Mutating a nanobody against a DUF6922 protein from Echinicola

The nanobody covered a mostly helical surface of its target, a DUF6922 domain-containing protein from Echinicola. One stretch of that surface presented a tryptophan and threonines among basic side chains, and another added glutamine, asparagine and phenylalanine where a helix ran into a loop. All structures and binding outcomes here are computed predictions, with no measured affinities behind them.

Target sequence: MKPIKSNTTYPNLPQRLFWDFDFDKLDWDKSYRTVIERVIERGTKTEWTEMTRYYGKNLIKSTLKNEINYLPKYAIDLVEQNFGLKRTQLKCYKKTQSRHQHWL

Starting nanobody: QVQLVESGGGLVQAGDSLRLSCAASGRTDDLEIMAWFRQAPGKEREFVAAITWNGDRTYYADSVRGRFTISKDNAKNTVNLRMNSLKSEDTAIYYCAAGSIYVNEDSLTEDEFDFWGQGTQVTVSS

In silico complex, binder last:
Amino acid sequence: MKPIKSNTTYPNLPQRLFWDFDFDKLDWDKSYRTVIERVIERGTKTEWTEMTRYYGKNLIKSTLKNEINYLPKYAIDLVEQNFGLKRTQLKCYKKTQSRHQHWL
Amino acid sequence: QVQLVESGGGLVQAGDSLRLSCAASGRTDDLEIMAWFRQAPGKEREFVAAITWNGDRTYYADSVRGRFTISKDNAKNTVNLRMNSLKSEDTAIYYCAAGSIYVNEDSLTEDEFDFWGQGTQVTVSS
């Protein structure tokens, strides 16, 4: 990631999304995979916007393509609807389809 | 989902004008910006112009500033690119693009745009 940040303010995301963490010690930069996955799965539109402001679309799309192993189907639908990615580009989907093709 | 359909491309002579249109349909309520990009053969796709969805801000690449004008027809969800004083180096496939969720207007690269049209060819003979 090339950091040109016009705003280095940490994400304004609620503790309720991260109930299983020590929220005051959450490292937003190191935990980007978890934060992205959690916001996509459970976040509001405002929280998606805040996540995108902080991480940038490039990192979010790259993380979805290459690093997130699981999303439920409704969340995959939301990714296609909001980031314009095809489900066949997502790591979580490709892994599922590879297993199904093996059985077929 | 947002569908983008370009029209208006064609073959013209250097110095001519041409008008491209892009119609947006589907889930357009959350769009923040629409843009034109272009790709000449063998080159990477490059930014041309953008307009915010509410129409209040426009952006232009240096290579087209003063010659191209982007505008939006809110009633039709259509963005237009009027291209004047065309040059042979303007020859490219022109793509309509749209960004939603959040768009960093300080860095209008391809990654900021979530939805893309299939493109329309513009050819400028010298």

Numbering is sequential along each chain and follows no antibody scheme. At the start, the binder's CDR1 met target Gln81 and Lys45, while CDR3 spread from target Trp48 to Lys61 and across Asn82, Phe83 and Gly84. Each variant was made from, and compared with, the best design so far, called the working design.

Asp30Trp, in CDR1, was predicted to strengthen binding. The aspartate had formed a salt bridge with target Lys45. The tryptophan gave that up, but still lay against the lysine and also reached target Trp48 and Asn82. Binder Asp29 gained a backbone hydrogen bond to Lys45, and binder Ile101 came against target Phe83. The broad indole ring probably buried enough surface to outweigh the lost charge pair, and this variant became the working design.

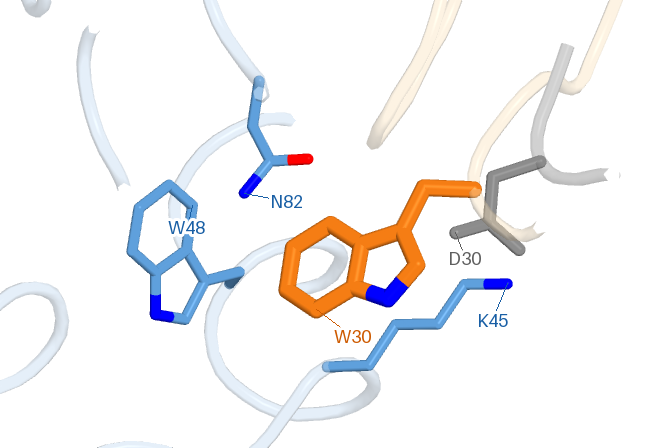
Asp30Trp beside target Lys45, Trp48 and Asn82, with the old side chain in gray, the new one in orange and target residues in blue. In every panel, a dashed line is a polar contact in that particular model; the text counts only contacts that most of the models share.

With Phe115Tyr, in CDR3, predicted affinity fell sharply. The phenylalanine had rested against target Asn82 and Gly84, at the end of the helix, and the variant could not be placed reliably on the target. Tyrosine adds only a hydroxyl, so this spot may lack the room or the hydrogen-bonding partner that the group needs.

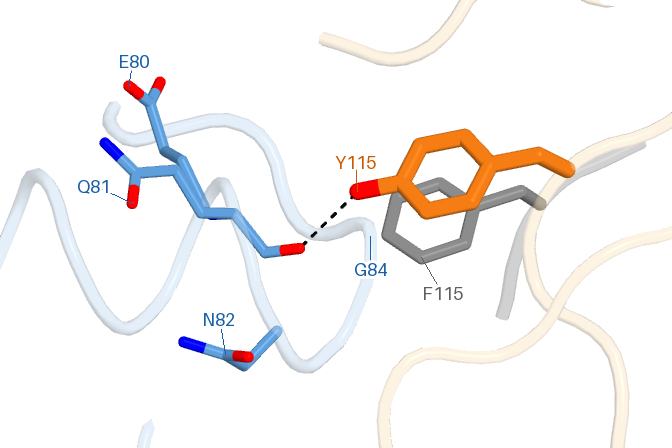
Phe115Tyr with target Glu80, Gln81, Asn82 and Gly84.

Ile101Val, also in CDR3, improved predicted binding. The isoleucine had sat among target Trp48, Thr52, Asn82 and Phe83, with a backbone hydrogen bond to Thr49. Valine, one carbon smaller, kept all of this except the Thr52 contact, while binder Arg27 lost its packing against target Gln81. Those losses do not explain a gain, though the smaller branched side chain may have fitted with less strain. Val101 was carried forward alongside Trp30.

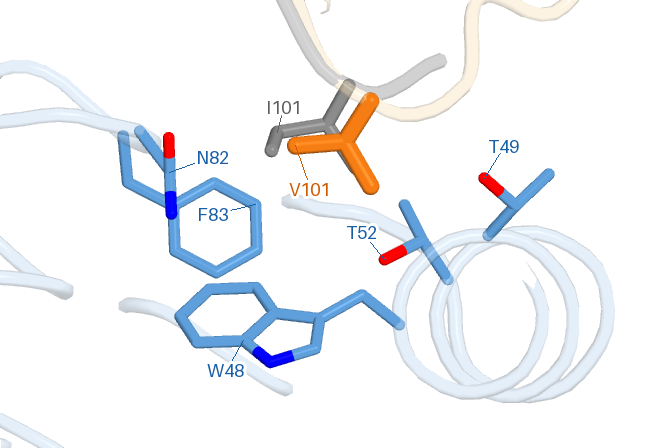
Ile101Val among target Trp48, Thr49, Thr52, Asn82 and Phe83.

Trp30Ser was predicted to weaken binding greatly. The CDR1 indole had spanned target Lys45, Trp48 and Asn82, and with serine no dependable binding arrangement emerged. A short polar side chain presumably could not cover that patch.

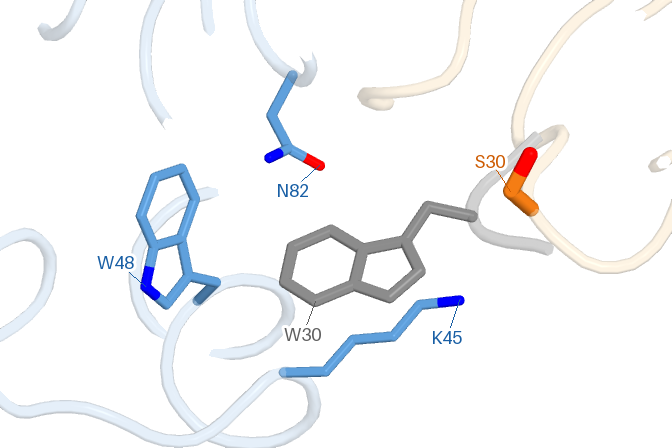
Trp30Ser beside target Lys45, Trp48 and Asn82.

Gly99Ile, near the start of CDR3, lowered predicted affinity by a wide margin. Glycine and isoleucine alike only grazed target Lys57, but binder Tyr102 and Glu112 lost their backbone hydrogen bonds to that lysine, and binder Asp111 no longer leaned on target Asn58. A new contact between binder Val101 and target Thr52 did not compensate. The bulky side chain probably distorted the loop around Lys57.

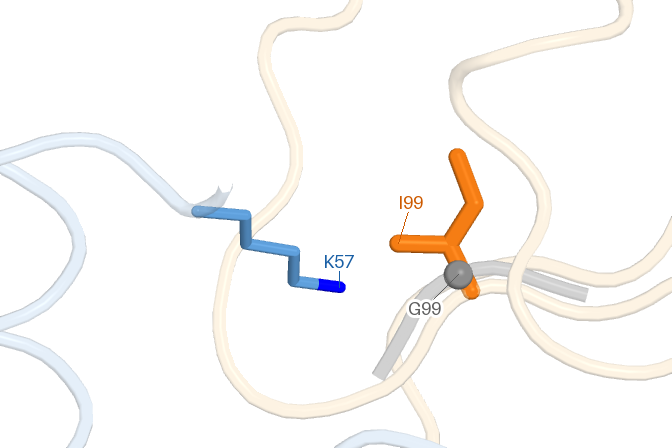
Gly99Ile shown with target Lys57.

Trp30Asp restored the original CDR1 residue, and predicted binding was greatly reduced. The ring that had covered target Lys45, Trp48 and Asn82 was gone, and the complex could no longer be modelled with confidence. This variant differed from the starting nanobody only by Val101, which hints that the valine's benefit depended on having Trp30 as well.

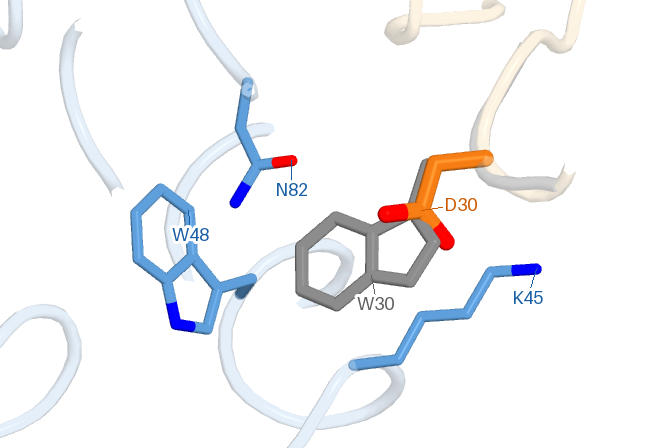
Trp30Asp laid onto the earlier design's pose, with target Lys45, Trp48 and Asn82.

After Val101Lys in CDR3, predicted affinity dropped steeply. Valine had nestled against target Trp48, Asn82 and Phila83's aromatic ring, whereas the lysine variant found no convincing position on the target. A long, charged side chain would be costly to bury among aromatic rings, and the target's own lysines may have repelled it.

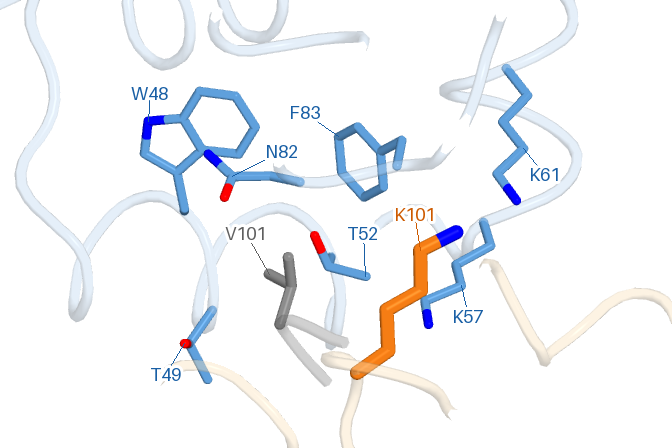
Val101Lys laid onto the earlier design's pose, with target residues including Trp48, Lys57, Asn82 and Phe83.

Asp56Ala, in CDR2, left predicted binding essentially unchanged. Neither residue made a lasting contact with the target, so this side chain apparently contributed little. Binder Val101 picked up target Thr52 to no evident benefit, and the working design kept Asp56.

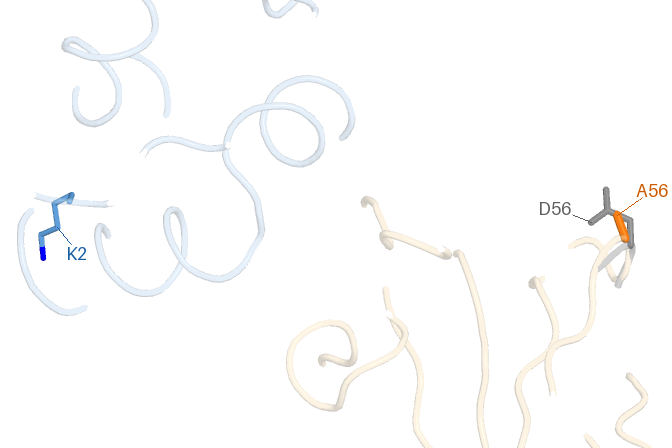
Asp56Ala shown with target Lys2.

The CDR3 mutation Ser100Glu was predicted to weaken binding severely. The serine had hydrogen-bonded through its backbone to target Lys57 and through its side chain to the backbone of target Asn82. With glutamate, the nanobody's placement became uncertain. An acid near a lysine might look attractive, but glutamate is longer than serine and cannot stand in for a hydroxyl as a hydrogen-bond donor, and either difference could have mattered.

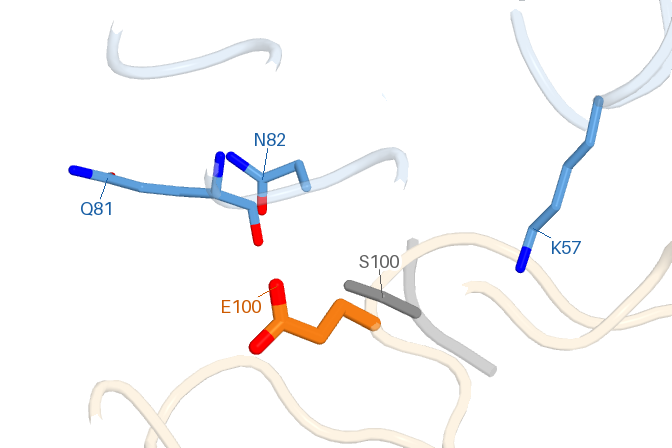
Ser100Glu with target Lys57, Gln81 and Asn82.

Asp114Asn, toward the end of CDR3, brought a large fall in predicted affinity. The aspartate had formed salt bridges with target Lys57 and Lys61 while lying against Lys57 and Phe83. The variant gave no trustworthy model of the complex. Since asparagine is almost the same size but neutral, the missing charge was the likeliest cause.

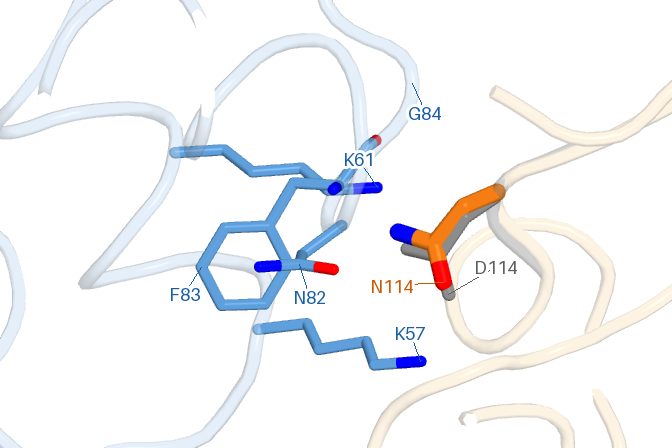
Asp114Asn laid onto the earlier design's pose, with target Lys57, Lys61, Asn82, Phe83 and Gly84.

With Asp111Glu, in the same loop, predicted affinity stayed about level. Glutamate rested against target Asn58 and hydrogen-bonded to it, as aspartate did in the working design. The position seemed to accommodate the extra length without profiting from it, and Asp111 was retained.

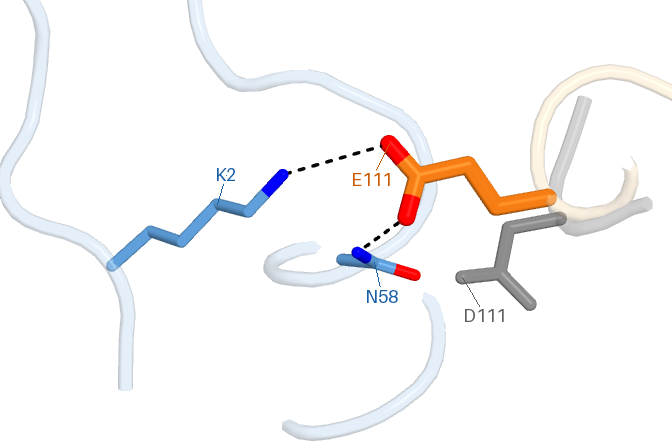
Asp111Glu with target Lys2 and Asn58.

Arg57Glu, in the binder's CDR2, reduced predicted binding heavily. Neither side chain engaged the target consistently, yet the CDR3 contacts changed. Binder Ser100 lost its backbone hydrogen bond to target Lys57 and settled against target Asn82. Binder Val101 lost its bond to target Thr49 and traded Asn82 for Thr52, while binder Arg27 regained its packing against target Gln81. The charge reversal may have acted indirectly, by unsettling the nanobody's loops.

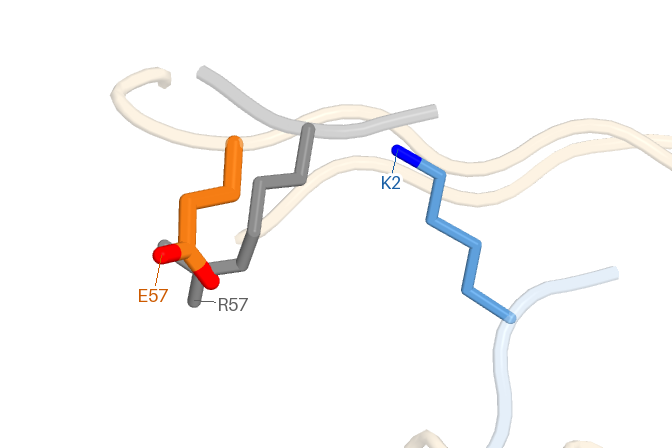
Binder mutation Arg57Glu shown with target Lys2.

Tyr102Ile, in CDR3, was predicted to bind far more weakly. The tyrosine had lain along target Thr49, Thr52 and Arg53, with a backbone hydrogen bond to Lys57. Isoleucine merely brushed Thr49, and the nanobody shifted. Binder Ser100 lost its bonds to target Lys57 and Asn82. In CDR1, Trp30 took over from Asp29 in bonding to target Lys45 and reached target Leu78, while Arg27 pressed against target Gln81. The flat aromatic ring had probably helped seat CDR3 on the helix.

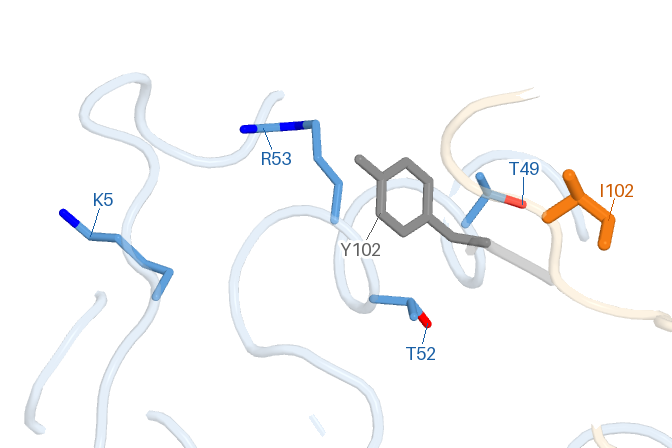
Tyr102Ile with target Lys5, Thr49, Thr52 and Arg53.

Glu112Asp shortened a CDR3 side chain by one carbon, and predicted affinity fell a long way. The glutamate's contact had been a backbone hydrogen bond to target Lys57, and the variant had no well-defined binding mode. That contact does not explain the loss, since aspartate has the same backbone and charge. The longer side chain may have supported the loop's shape.

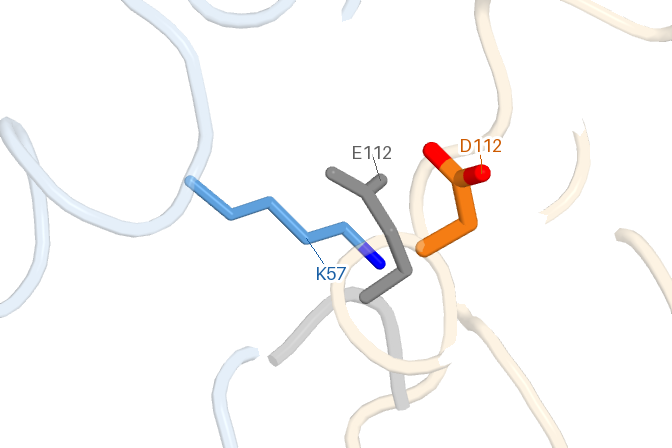
Glu112Asp shown with target Lys57.

For Ser100Gly, predicted binding was much reduced. Glycine kept the backbone hydrogen bond to target Lys57 but had no hydroxyl to offer the backbone of target Asn82, and binder Val101 gained contact with target Thr52. Taken with the glutamate result, this suggested that the serine's hydrogen bond was valuable, although glycine may also have loosened CDR3.

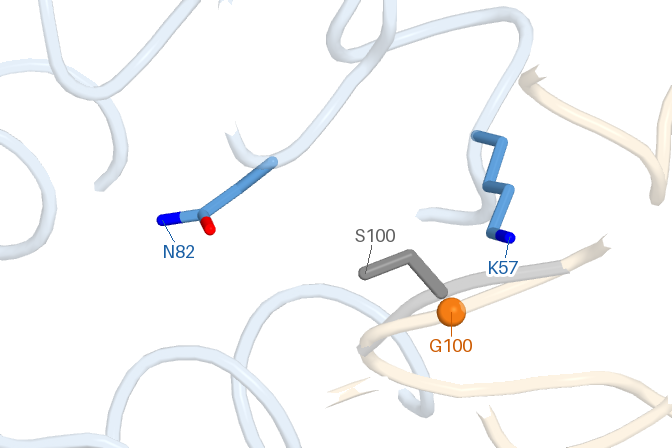
Ser100Gly with target Lys57 and Asn82.

Arg57Gln placed a neutral residue in the binder's CDR2 and was predicted to weaken binding drastically. The arginine had no persistent target contact, yet without it the nanobody could not be positioned with any assurance. An added negative charge therefore could not account for both results at this position. Arginine may have a structural role within the nanobody, but the interface contacts left the question open.

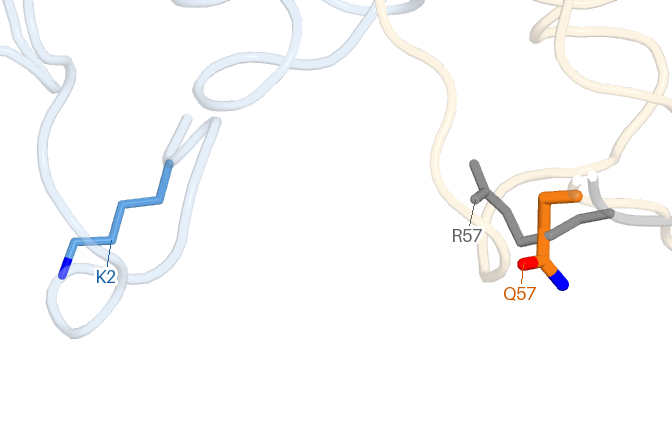
Binder mutation Arg57Gln shown with target Lys2.

The best design overall was Asp30Trp/Ile101Val. Its predicted binding was greatly improved over that of the starting nanobody, though confidence in the modelled interface was only moderate.

Final nanobody: QVQLVESGGGLVQAGDSLRLSCAASGRTDWLEIMAWFRQAPGKEREFVAAITWNGDRTYYADSVRGRFTISKDNAKNTVNLRMNSLKSEDTAIYYCAAGSVYVNEDSLTEDEFDFWGQGTQVTVSS

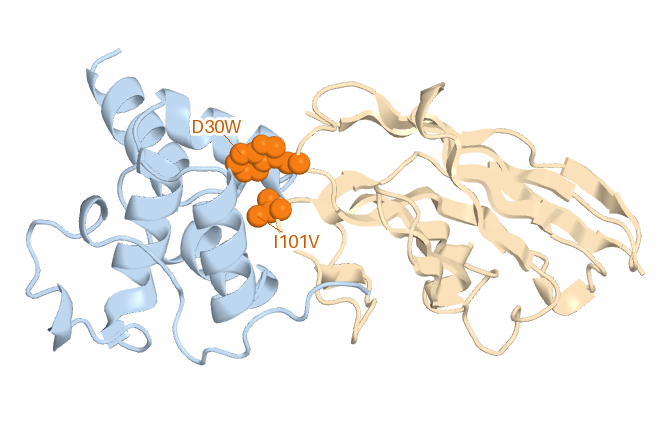
The whole final complex, with the target in pale blue, the binder in pale orange and the Asp30Trp/Ile101Val side chains as orange spheres.

For this target, the predictions favored hydrophobic cover over Trp48, Asn82 and Phe83, combined with precise polar contacts around Lys57 and Lys61. On the binder, the cover came from a large aromatic at position 30, where tryptophan beat serine and aspartate, and a compact hydrophobe at 101, where valine beat isoleucine and lysine. Tyr102 along the target helix and Phe115 beside target Gly84 were each preferred to the one replacement tried. The polar contacts called for a small hydroxyl at binder position 100, a negative charge at 114, and a CDR3 backbone able to bond to target Lys57, apparently helped by Gly99 and Glu112.

The predictions argued against adding bulk at binder position 99, putting a positive charge at 101, neutralizing 114 or removing the rings at 30 and 102. Binder positions 56 and 111 tolerated the mutations tried, without gain. Chemical similarity and lack of target contact were otherwise poor guides to what could be changed, since Phe115Tyr, Glu112Asp and both replacements of binder Arg57 carried large predicted costs.